Reshaping a nanobody against fungal Ten1

The target was Ten1, a subunit of the CST complex, from a Dothideomycetes fungus. Its sequence, which may cover just one domain, was: MSGPVPSNLVLLGDLGKCAPGTKVRFLGCVEEYVIKTGTLRLKHDFSASSAPVVANVDIEHVLERVKRSDLELGTWLNVIGHVEHRPEKGVFIQAVAIWDAGNVDLKAYEKAVEKRKEVG

The starting binder was a nanobody of 118 residues: QVQLVESGGGLVQAGGSLRLSCAASGSTSGILNMGWYRQAPGKQRDFLAVILKIGITGYADSVKGRFTISRDNAKNTAYLQMNSLKVEDTAVYYCAAGRSARLEFDYWGQGTQVTVSS

The site on Ten1 combined strand residues Y33 and G38, loop residues I35, K36, T37, E60, V66 and K67, and helical residues L63, R68 and L71. It offered greasy surface with charged side chains close by. Numbering here runs sequentially along each chain and follows no antibody scheme. All structures and binding changes were computed, and none was measured in a lab.

At the start, the nanobody's L32 in CDR1 lay against target L63 and E64. In CDR2, V50, L52, I54 and I56 covered target Y33, I35, L63 and L71. In CDR3, the backbone of A101 hydrogen bonded to target Y33, R102 reached target T37, D58 and E60, and L103 rested on target I35 and K36. Each mutant was built on the running best and compared with it.

The N33S mutant looked, by prediction, like a worse binder than the starting design. This CDR1 asparagine had no consistent contact with Ten1, yet with serine in its place the nanobody could not be positioned reliably. Contacts did not explain the loss, though the asparagine may have helped shape the binding loops. It was retained.

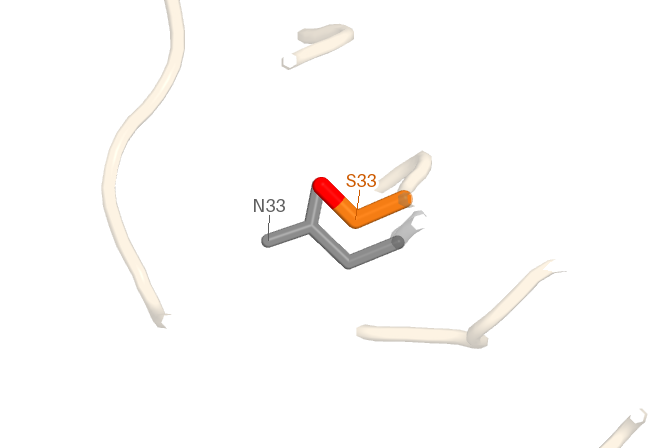
The N33S replacement, with the old side chain gray and the new one orange; target residues are blue in these close-ups, but none is near enough to appear here. Here and below, any dashes link polar atoms that lie close in one sampled model; the description keeps to bonds found in a majority of the models.

The predicted consequence of L52F was roughly preserved binding. Leucine in this CDR2 position had touched target Y33 and I35, whereas phenylalanine touched only I35. Binder I54 came off target L63, while CDR3 gained contacts with target E60 and L63. The gains and losses may have cancelled, and leucine stayed.

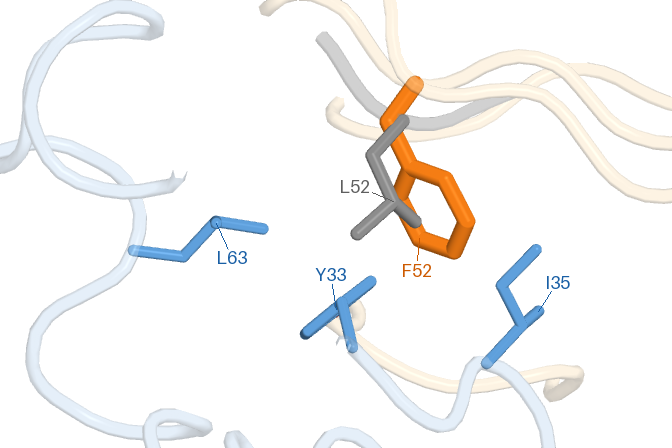
L52F with target Y33, I35 and L63.

The mutant combining G55H and R102Q was expected to bind more weakly than the running best. G55 in CDR2 had only grazed target R68, but R102 had formed salt bridges with target D58 and E60. No dependable complex emerged for the mutant. Removing a positive charge beside acidic residues was a plausible cause, but so was putting a bulky ring in place of a loop glycine. Neither replacement was kept.

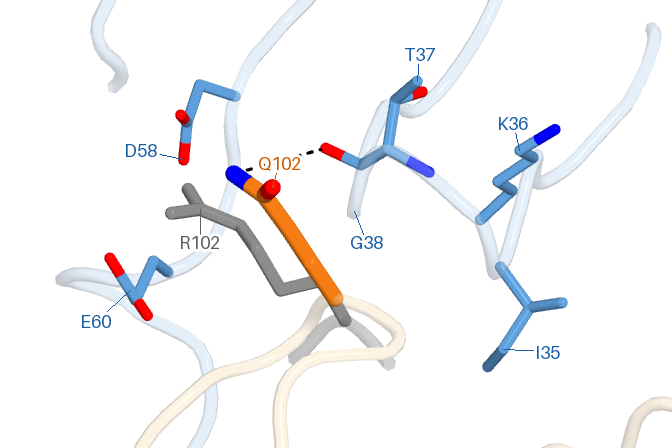
R102Q with target residues including T37, D58 and E60.

The modeled complex suggested that L103E tightened binding. Leucine in this CDR3 position had leaned on target I35 and K36. Glutamate still lay along K36, formed a salt bridge with it, and made a backbone-to-backbone hydrogen bond with I35, although binder R102 lost its bridge to target D58. A long polar side chain seemed to suit the lysine's surroundings better than a greasy one. This mutant became the running best.

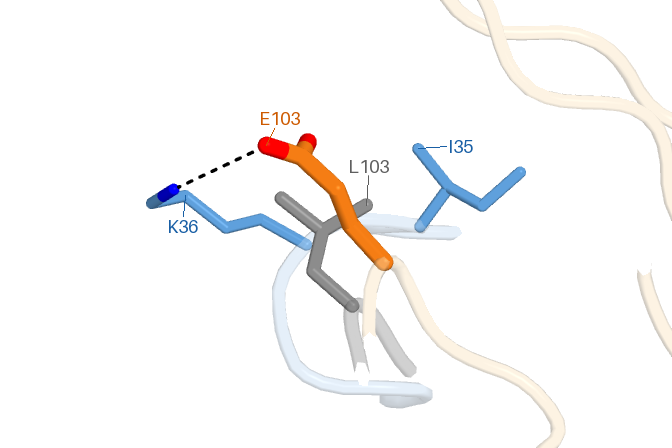
L103E with target I35 and K36.

Following I56L, the complex showed impaired predicted binding. Both isomers sat against target Y33 and L71, so the CDR2 residue's own contacts offered no explanation. Farther away, the backbone of binder A101 lost a hydrogen bond to target E60, perhaps through a small shift in how the nanobody sat. The running best was unchanged.

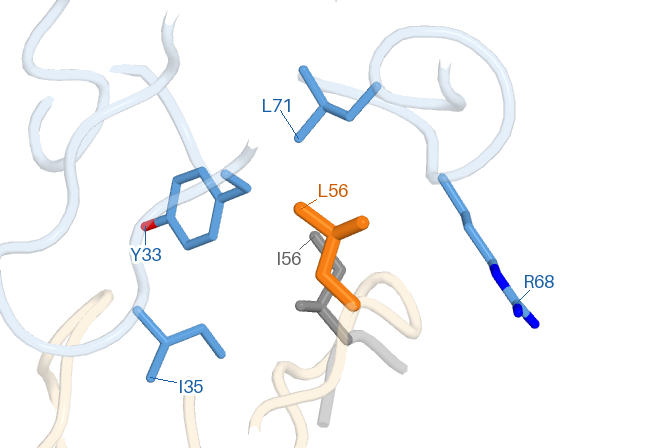
I56L with target Y33, I35, R68 and L71.

G58D pushed predicted binding downward. The binder's glycine, in CDR2, had just brushed target I35, and aspartate pressed against it. Binder R102 regained its bridge to the target's own D58, but binder A101 again lost its bond to target E60. A carboxylate next to a hydrophobic side chain probably gave up water for little return. Glycine remained.

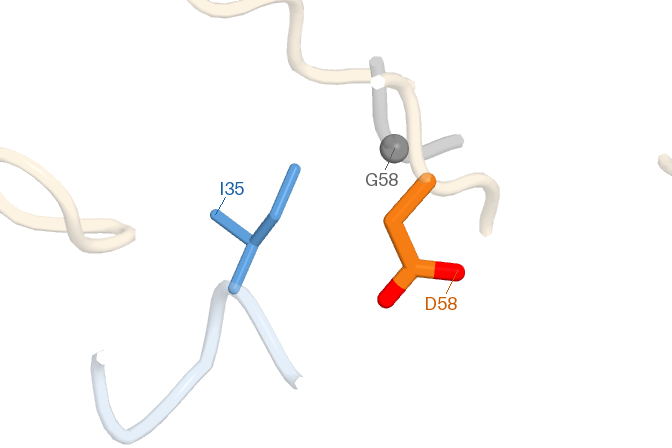
The binder's G58D replacement with target I35.

The mutant carrying L32Y and I56L looked like a better binder than the running best in the model. Tyrosine in CDR1 kept leucine's contact with target L63 but not with E64, and L56 still met target Y33 and L71. Around them, binder I54 moved from target L63 to R68, L52 left target Y33 and I35, and R102 recovered its bridge to target D58 and settled against E60. Since I56L alone had been unfavorable on the same background, the gain probably came from the tyrosine, whose broad ring could cover L63, or from the two acting together. Both were carried forward.

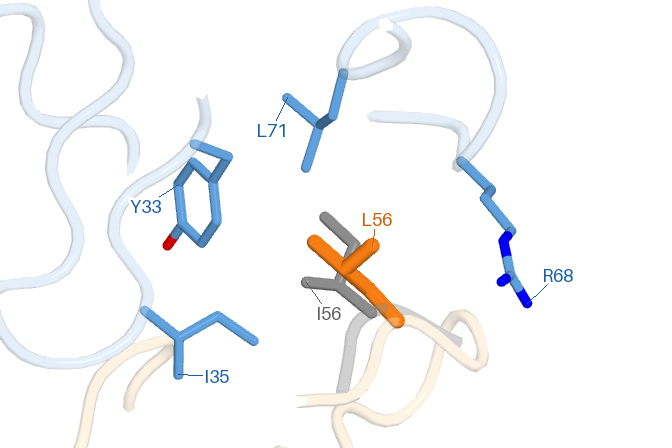
I56L in the L32Y and I56L mutant, with target Y33, I35, R68 and L71.

The computed consequence of A101S with E103T, both in CDR3, was weakened binding. Serine kept alanine's backbone bonds to target Y33 and E60 and its contact with L63, and added a hydrogen bond to E60 and a contact with I59. Threonine bonded to the backbone of target K36 but lost the backbone pairing with I35. Binder L52 and S100 also gained contacts. The short, branched threonine may have fitted this loop poorly, or the serine hydroxyl may have been costly to bury. Both were dropped.

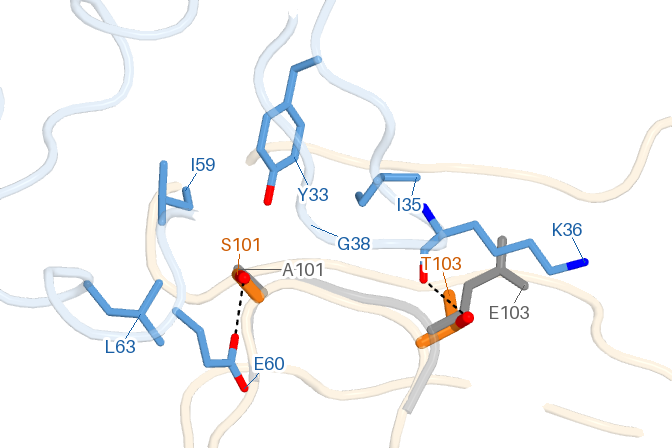
A101S and E103T with target residues including Y33, I35, K36, E60 and L63.

The S100F mutant was expected to bind more strongly than the running best. Serine in this CDR3 position had hardly reached target E60 and L63, and phenylalanine made no lasting contact at all. Binder L52 returned to target I35, while A101 lost its bond to target E60 and R102 lost its bonds to the target's T37 backbone and D58. These changes did not account for the gain, which might have come from the ring steadying the loop. S100F joined the running best.

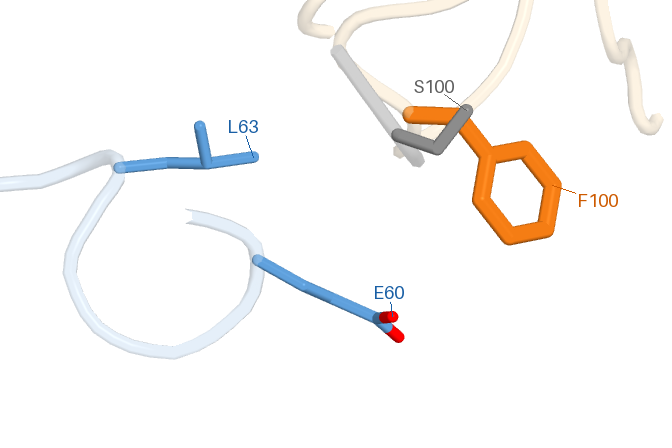
S100F with target E60 and L63.

Modeling suggested that L52A with E103R greatly loosened binding. L52 had rested on target I35, and E103 had paired with the backbone of target I35 and K36 and with the lysine's charge. The mutant had no trustworthy placement on Ten1. Alanine removed hydrophobic bulk and arginine set a positive charge beside a lysine, so either could have done the damage. Neither was kept.

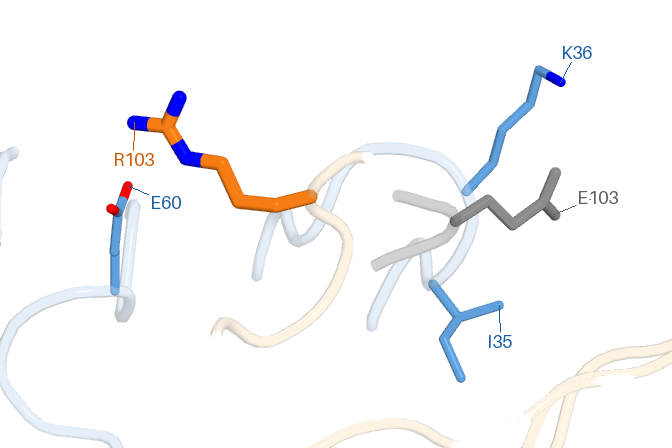
E103R with target I35, K36 and E60, shown with the mutant laid onto the earlier design's pose.

Following Y32A and L56V, the modeled complex showed severely impaired binding. Y32 had covered target L63 and L56 had lain on target Y33, but the smaller side chains only skimmed the surface. Binder I54 also lost target R68, and E103 lost its backbone bond to target K36. Shrinking both residues probably left the hydrophobic patch poorly filled, though their shares could not be separated. The larger residues stayed.

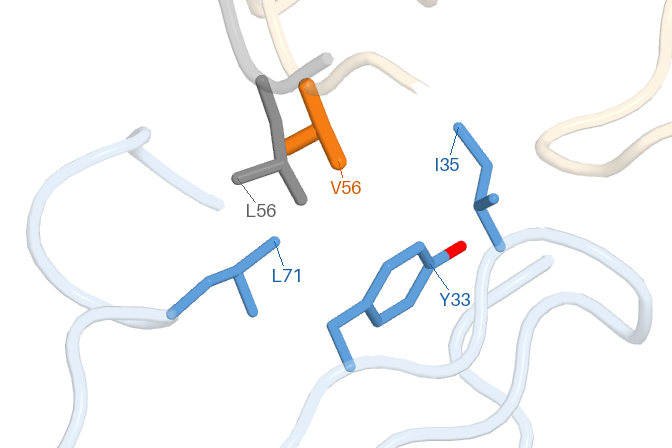
L56V in the Y32A and L56V mutant, with target Y33, I35 and L71.

I54F drove predicted binding sharply downward. Isoleucine in CDR2 had lain against target R68, and phenylalanine reached both R68 and L71. Binder L52 gained target Y33, but E103 lost its backbone bond to target K36. The ring may have been too bulky for this spot, nudging the nanobody enough to disturb CDR3. Isoleucine was retained.

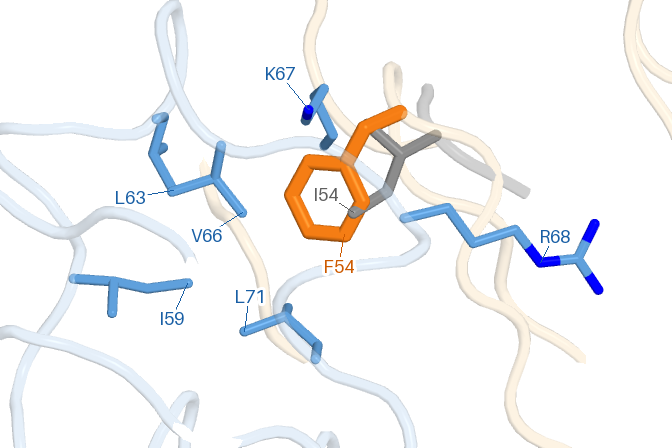
I54F with target residues including L63, V66, R68 and L71.

The E103Q mutant looked like neither a better nor a worse binder than the running best in the prediction. Glutamine gave up the salt bridge but still lay along target K36 and kept the backbone bonds to I35 and K36. This suggested that the charge mattered less than a long polar side chain compatible with the backbone pairing. Glutamate stayed in place.

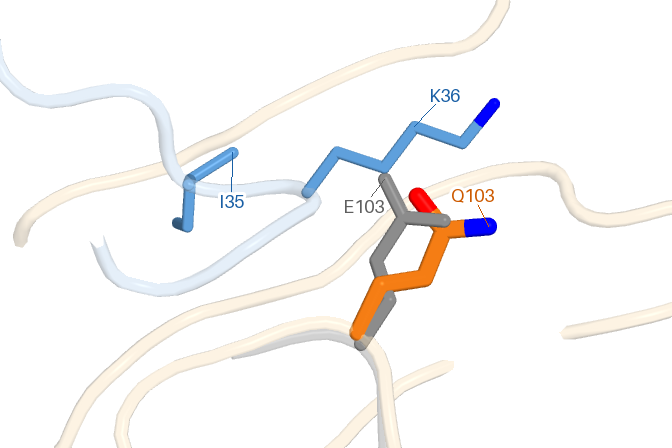
E103Q with target I35 and K36.

The predicted consequence of V50Y was weakened binding. Valine and tyrosine in this CDR2 position both contacted target I35. However, binder L52 shifted from target I35 to Y33, L56 picked up target L71, and E103 lost its backbone bond to target K36. The large ring probably crowded the space around I35, and valine was kept.

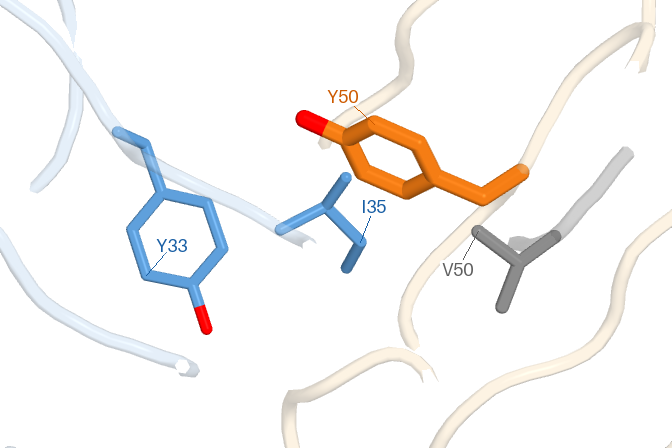
V50Y with target Y33 and I35.

The mutant pairing Y32V with A101F was expected to bind far more weakly than the running best. Valine lost the tyrosine's hold on target L63. Phenylalanine kept alanine's backbone bond to target Y33 and spread across Y33, I59, L63, V66 and L71, while binder E103 lost its backbone bond to target K36. Uncovering L63, wedging a ring under CDR3, or both could have outweighed the extra contact. The mutant was set aside.

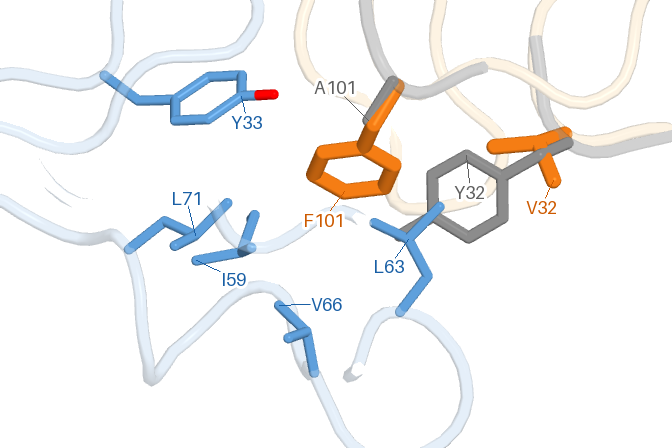
A101F and Y32V with target Y33, I59, L63, V66 and L71.

The computation suggested that I54N with R99I loosened binding greatly. I54 had rested on target R68, while R99 in CDR3 had only glanced off target L63, and the mutant gave no reliable complex. Asparagine may have been too polar for the nonpolar stem of R68, or R99 may have supported its own loop. Neither replacement was adopted.

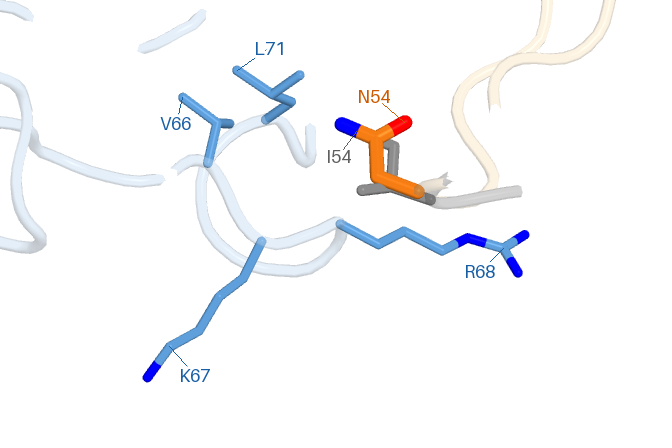
I54N with target V66, K67, R68 and L71.

The best design overall carried L32Y, I56L, S100F and L103E. It had a confidently modeled interface and was predicted to bind far better than the starting nanobody. Its sequence was: QVQLVESGGGLVQAGGSLRLSCAASGSTSGIYNMGWYRQAPGKQRDFLAVILKIGLTGYADSVKGRFTISRDNAKNTAYLQMNSLKVEDTAVYYCAAGRFAREEFDYWGQGTQVTVSS

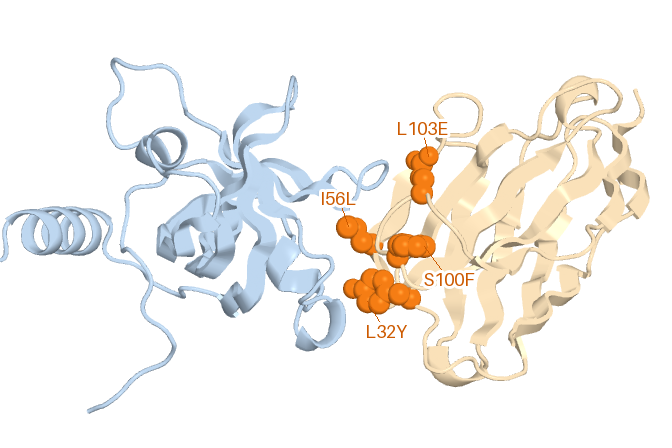
The final complex, with Ten1 in pale blue, the nanobody in pale orange and the side chains that differ from the start as orange spheres.

Taken together, the predictions favored a binder that covered Ten1's greasy surface with well-fitted side chains. That meant tyrosine at binder position 32 over target L63, and moderate aliphatic residues in CDR2: V50 and L52 on target I35, I54 on target R68, and L56 on target Y33. Position 52 also tolerated phenylalanine, and leucine at 56 was favored only in the company of Y32.

In CDR3, the predictions favored a small A101 with its backbone bonded to target Y33, a positive R102 beside target E60, and glutamate or glutamine at 103, pairing with the backbone of target I35 and K36. Binder N33 and F100 seemed to help without steady target contact. The replacements to avoid were rings at binder positions 50 and 54, aspartate at 58 and serine at 33. On the less certain evidence of double mutants, so were shrinking 32, 52 or 56, enlarging 101, making 54 polar, removing the charge at 102, and placing threonine or arginine at 103. Extra contact was not enough in these models, particularly when CDR3 lost part of its backbone pairing with the target loop.